Interviewer: The target is a Fanconi Anaemia group E protein C-terminal domain-containing protein from Pentapetalae.

Target sequence: MNLLGQAKFSALSCLPKLLVLEQPASRVLMTATMEYCKLHQRAAVYALLFPLILRKEGINNPICDVITRIIKECLHPAHVSAFCQKLLCGEEDAKRFICLPCHQSLICNKLVWAESLFNLFQNILIITFTLTQDSIDHLVDQLRELAERFSKSLKFGNFLLCFVTKCSQLLKSHKLSLIEAVEHTNTLVTKSIISKVASL

Starting nanobody, numbered sequentially: QVQLQESGGGSVQAGGSLRLSCVASGSISSIYAMDWYRQAPGKQRELVAGIDSNGITYYGDFVKGRFTISRDNAKNTVYLQMDSLKPEDTAVYYCAAIAEVGLTNLLDYWGHGTQVTVSS

Designer: Every structure and binding effect here is computed rather than measured.

Interviewer: What happens when the first trial swaps I98F and D108H into the nanobody's CDR3?

Designer: It is predicted to bind far worse, with no reliable pose. Originally, Ile98 rests against target Arg42, Ala43 and Tyr46, while Asp108 hydrogen-bonds to the target backbone from His40 to Ala43. Two rings may crowd this patch, but their effects can't be separated.

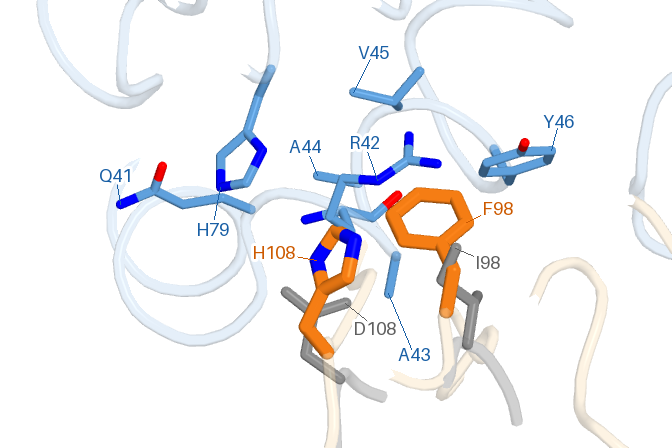
I98F and D108H on the earlier pose near target Arg42, Ala43 and Tyr46, with old side chains gray, new ones orange and target residues blue. Each close-up shows one of several predicted models, with close polar atoms joined by dashes; only those that persist from model to model count as bonds in the text.

Interviewer: What about A33R in CDR1 with N54G in CDR2?

Designer: The pair is far inferior by the score, and no dependable pose emerges. Ala33 touches target Tyr46, where a long, charged arginine may not fit. Asn54 only grazes target Arg96, though glycine could also loosen its loop.

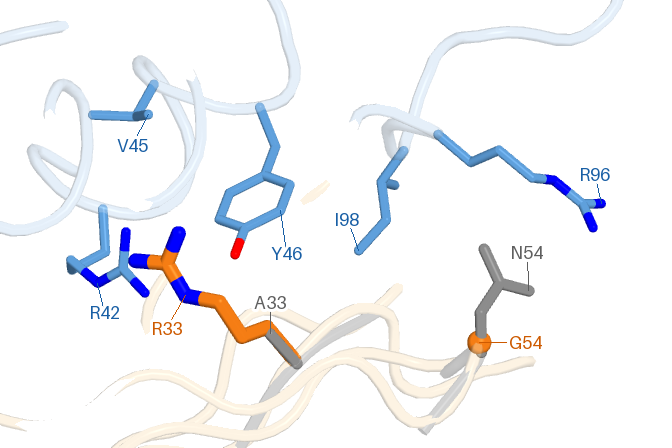
A33R and N54G on the earlier pose near target Tyr46 and Arg96.

Interviewer: And I56L in CDR2 with N105D in CDR3?

Designer: This is predicted to bind far more tightly and becomes the running best. Both old residues only brush the target, whereas Leu56 lies against target Gln85 and Lys86, and Asp105 against Ser10. The pose shifts, giving up some contacts but bringing binder Tyr32 onto target Tyr46, Phe97 and the Cys99 backbone. The gain may owe much to that repositioning.

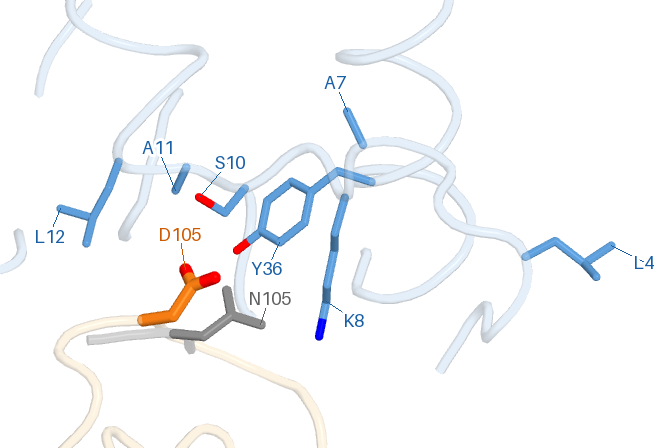
N105D near target Ser10, Ala11 and Tyr36.

Interviewer: With those carried forward, how does I98R fare?

Designer: We expect a much weaker binder, whose placement is uncertain. Ile98 sits against target Arg42 and Ala43, so arginine probably brings too much length and a like charge.

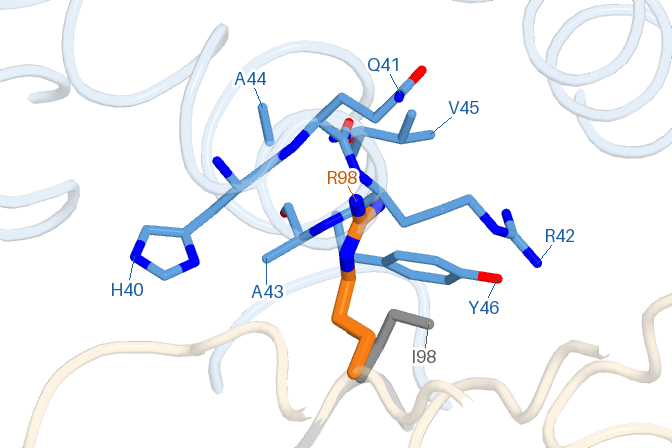
I98R on the earlier pose near target Arg42 and Ala43.

Interviewer: What do Y32M in CDR1 and D108E do together?

Designer: Predicted binding is far worse, without a trustworthy pose. Methionine lacks the ring and hydroxyl that Tyr32 offers the target. Glutamate keeps the charge of Asp108 but may overreach the target backbone at Gln41 to Ala43. Either could be responsible.

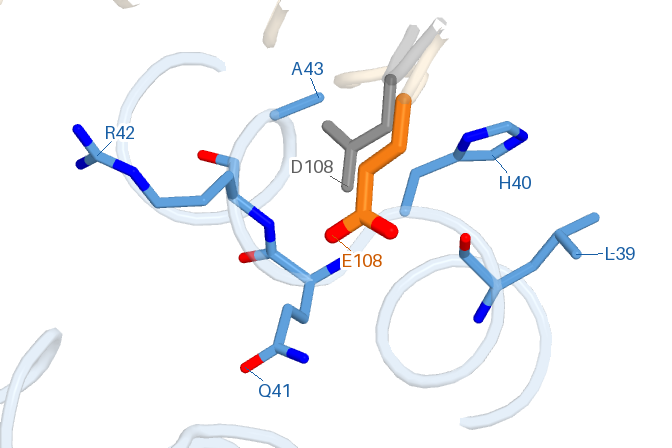
D108E on the earlier pose beside target His40 to Ala43.

Interviewer: How about D35E in CDR1 with L56P?

Designer: By the score, that is far inferior to the running best. Glu35 keeps the salt bridge to target Arg42 and adds a hydrogen bond to His79, but Pro56 loses leucine's hold on Gln85 and Lys86. Binder Tyr32, Asn54 and Asp108 each lose a bond to the target backbone, perhaps outweighing the new one.

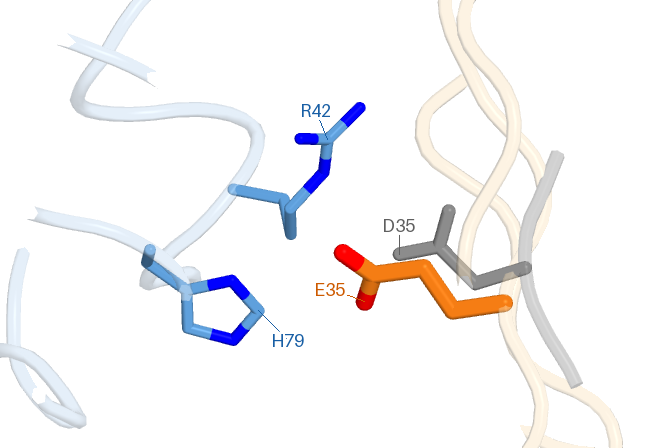
D35E near target Arg42 and His79.

Interviewer: And Y32L with D105E?

Designer: The variant is predicted to bind much more weakly. Leu32 keeps none of tyrosine's steady contacts, and Glu105 only skims target Lys8, Ser10 and Leu12, where aspartate rests on Ser10. The pose moves too, plausibly because both sites loosen.

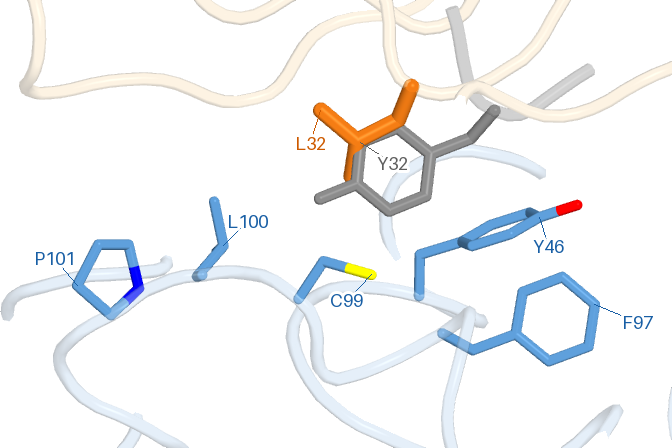
Y32L near target Tyr46, Phe97 and Cys99.

Interviewer: What comes of I98V with E100G, both in CDR3?

Designer: They give what is expected to be a stronger binder, and the new running best. Val98 keeps target Arg42 and Ala43 and also meets Tyr46, while Gly100 gives up glutamate's contact with target Leu100. A compact side chain may fit better, or removing a charge beside leucine may help; neither swap is tested alone.

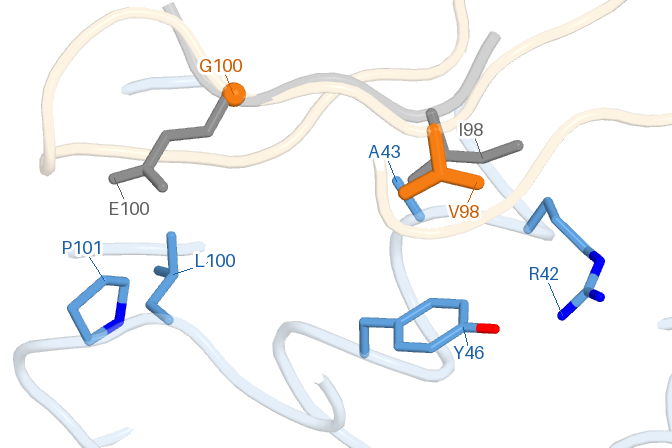
I98V and E100G near target Arg42, Ala43, Tyr46 and Leu100.

Interviewer: Building on that, what does L107V in CDR3 do?

Designer: It is predicted to bind far worse, and no convincing pose remains. Leu107 leans on target His40. Valine is shorter and branches next to the backbone, so it may fall short or distort the loop.

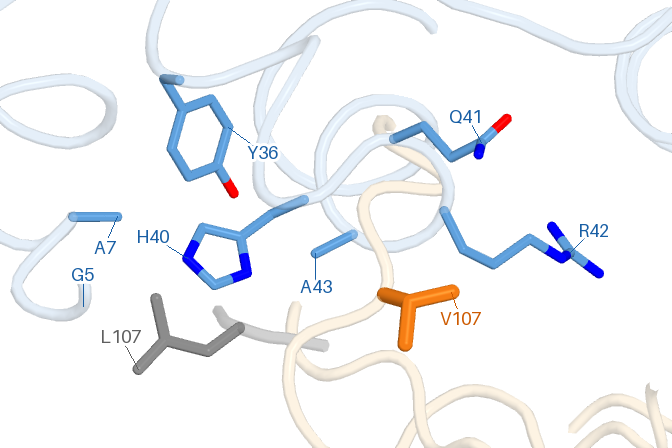
L107V on the earlier pose near target His40.

Interviewer: And Y32T with N54G?

Designer: That pair is inferior by the score. Thr32 retains target Tyr46 but loses Phe97 and Cys99. In the running best, Asn54 hydrogen-bonds to target Lys86 and the Asp93 backbone and touches Ala94; glycine merely grazes Phe97. Both losses could matter.

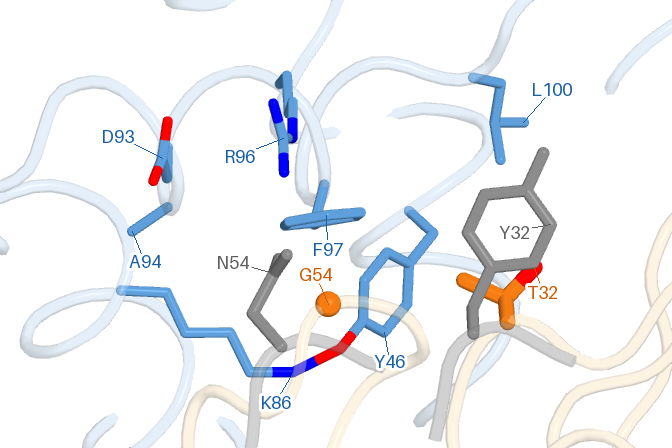
Y32T and N54G near target Tyr46, Lys86, Asp93 and Phe97.

Interviewer: What about N54F with D108L?

Designer: Predicted binding is about the same, so the running best stays. Phe54 keeps target Ala94 but loses its hydrogen bonds. Leu108 keeps the main-chain bond to target His40 and lies against His40 and Gln41, without aspartate's other backbone bonds. New contacts from binder Asp35 and Leu56 may compensate, so Asp108 is not indispensable in this combination.

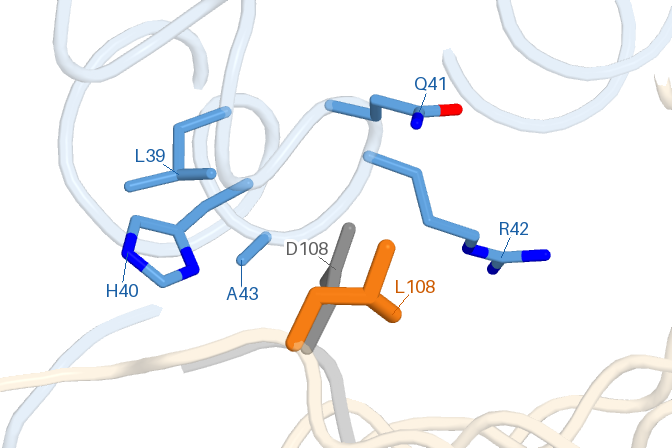
D108L beside target His40, Gln41 and Arg42.

Interviewer: How does L107M compare?

Designer: It is roughly level by the score and is not kept. Methionine covers target His40 as leucine does, and framework Leu47 picks up target His79. Given the valine result, this position seems to need reach or freedom from early branching.

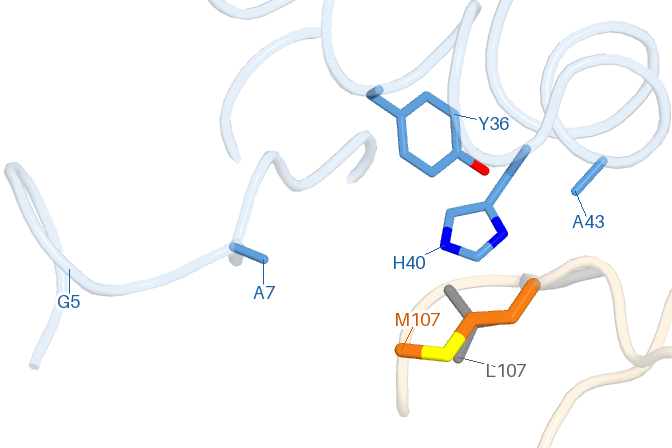
L107M near target His40.

Interviewer: What happens with D52S and Y58F in CDR2?

Designer: The design is expected to be a far weaker binder, with no credible pose. Serine cannot form the salt bridge between Asp52 and target Lys86, and phenylalanine lacks the hydroxyl that Tyr58 offers target Arg42. Two polar links go at once.

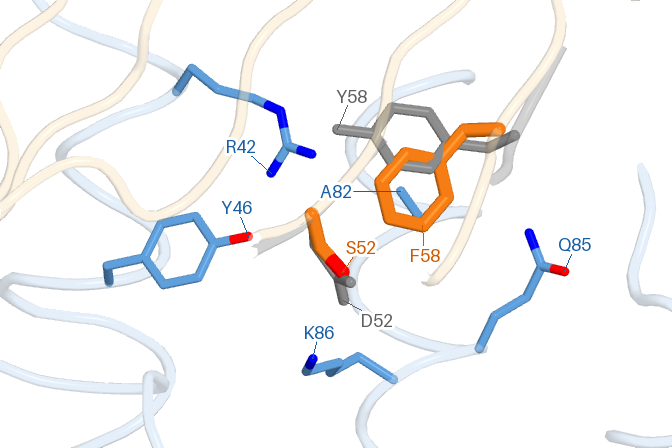
D52S and Y58F on the earlier pose near target Arg42, Ala82 and Lys86.

Interviewer: And Y58F with L107V?

Designer: This is predicted to bind far more weakly, again with an unresolved pose. The running best has Tyr58 on target Arg42 and Ala82, and Leu107 on His40. Since L107V alone does similar damage, we learn little about phenylalanine.

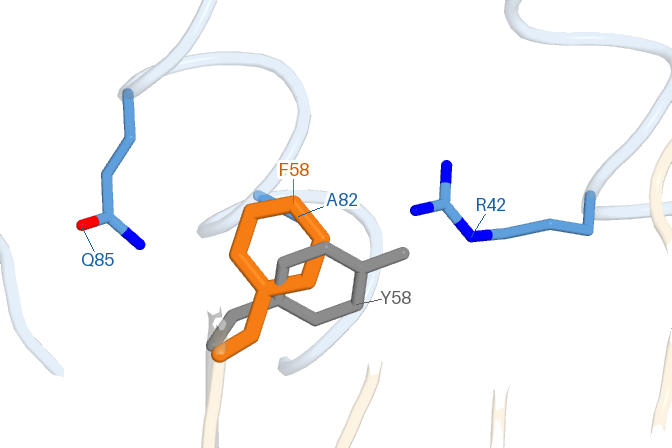
Y58F on the earlier pose near target Arg42 and Ala82.

Interviewer: What about Y58H by itself?

Designer: It is predicted to bind better and takes over as the running best. His58 leaves target Arg42, nestles against Ala78, His79 and Ala82, and hydrogen-bonds to His79. Binder Asp35, Leu47 and Leu56 also gain contacts. A smaller polar ring seems to suit this helix.

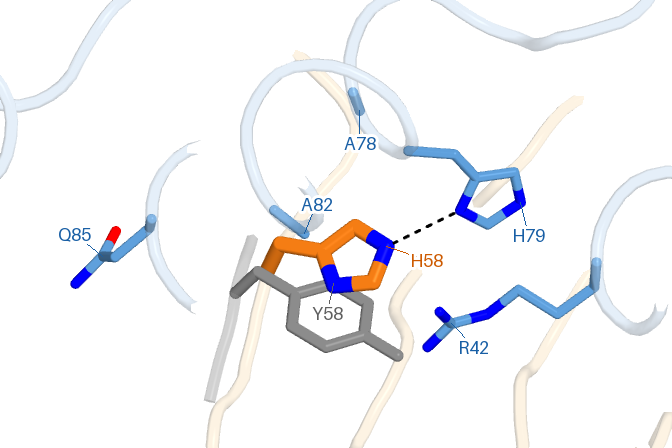
Y58H near target Arg42, Ala78, His79 and Ala82.

Interviewer: With His58 in place, how does D108K do?

Designer: It is far inferior by the score. The nanobody adopts a different pose, and Lys108 has no steady contact. Aspartate accepts hydrogen bonds from the target backbone at Gln41 to Ala43. Leucine manages without them, so lysine's length and positive charge near target Arg42 are the likelier trouble.

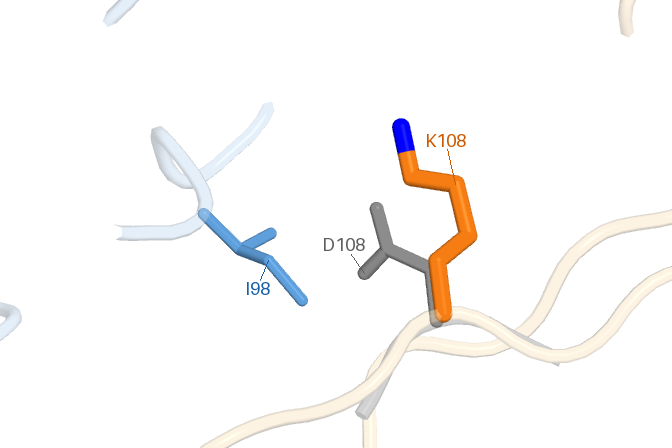
D108K near target Ile98, with the old binder laid onto the new pose.

Interviewer: And Y32I with G50D in CDR2?

Designer: Predicted binding is much worse. Asp50 forms a salt bridge to target Lys86, where glycine only brushes Arg42, but Ile32 keeps just Tyr46. Binder Asn54 loses its bond to Lys86, and Leu47 and His58 each lose a contact. The new bridge may come at the expense of existing interactions.

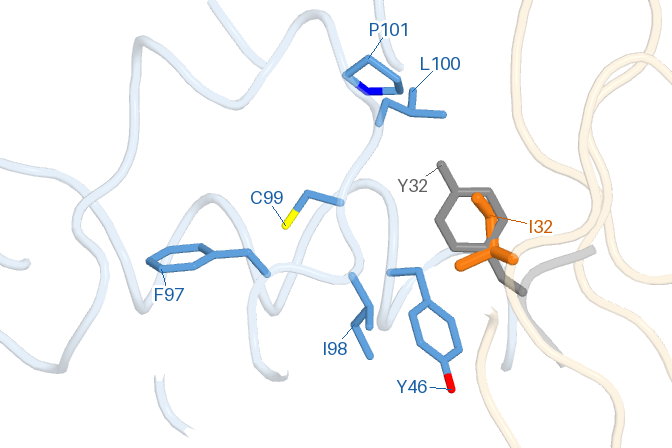
Y32I near target Tyr46, Phe97 and Cys99.

Interviewer: Which design is best overall?

Designer: The one carrying I56L, Y58H, I98V, E100G and N105D. It has a confidently modelled interface and is predicted to bind far better than the start.

Its sequence is: QVQLQESGGGSVQAGGSLRLSCVASGSISSIYAMDWYRQAPGKQRELVAGIDSNGLTHYGDFVKGRFTISRDNAKNTVYLQMDSLKPEDTAVYYCAAVAGVGLTDLLDYWGHGTQVTVSS

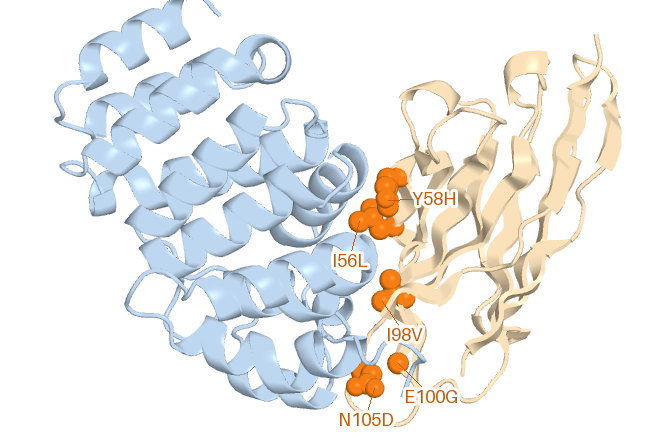
The final complex, with the target pale blue, the binder pale orange and changed side chains as orange spheres.

Interviewer: So what does this target want from a binder?

Designer: The predictions favor acidic partners for its positive residues: binder Asp35 for target Arg42, and Asp52 for Lys86. They favor Tyr32 across target Tyr46, Phe97 and Cys99, although every replacement there comes with a second swap. In CDR2, they favor a small polar ring at 58 against target His79, and leucine at 56 against Gln85 and Lys86.

In CDR3, they favor a compact hydrophobic residue at 98, alongside Gly100 and Asp105, and leucine or methionine at 107 on target His40. Binder Leu106 supplies packing on target Tyr46 and Ala47, and Asp108 bonds to the backbone from His40 to Ala43, though leucine is tolerated there together with Phe54.

The clearest things to avoid are arginine at 98 and lysine at 108, both near target Arg42, and valine at 107. Paired swaps also suggest caution with bulk at 33 and proline at 56.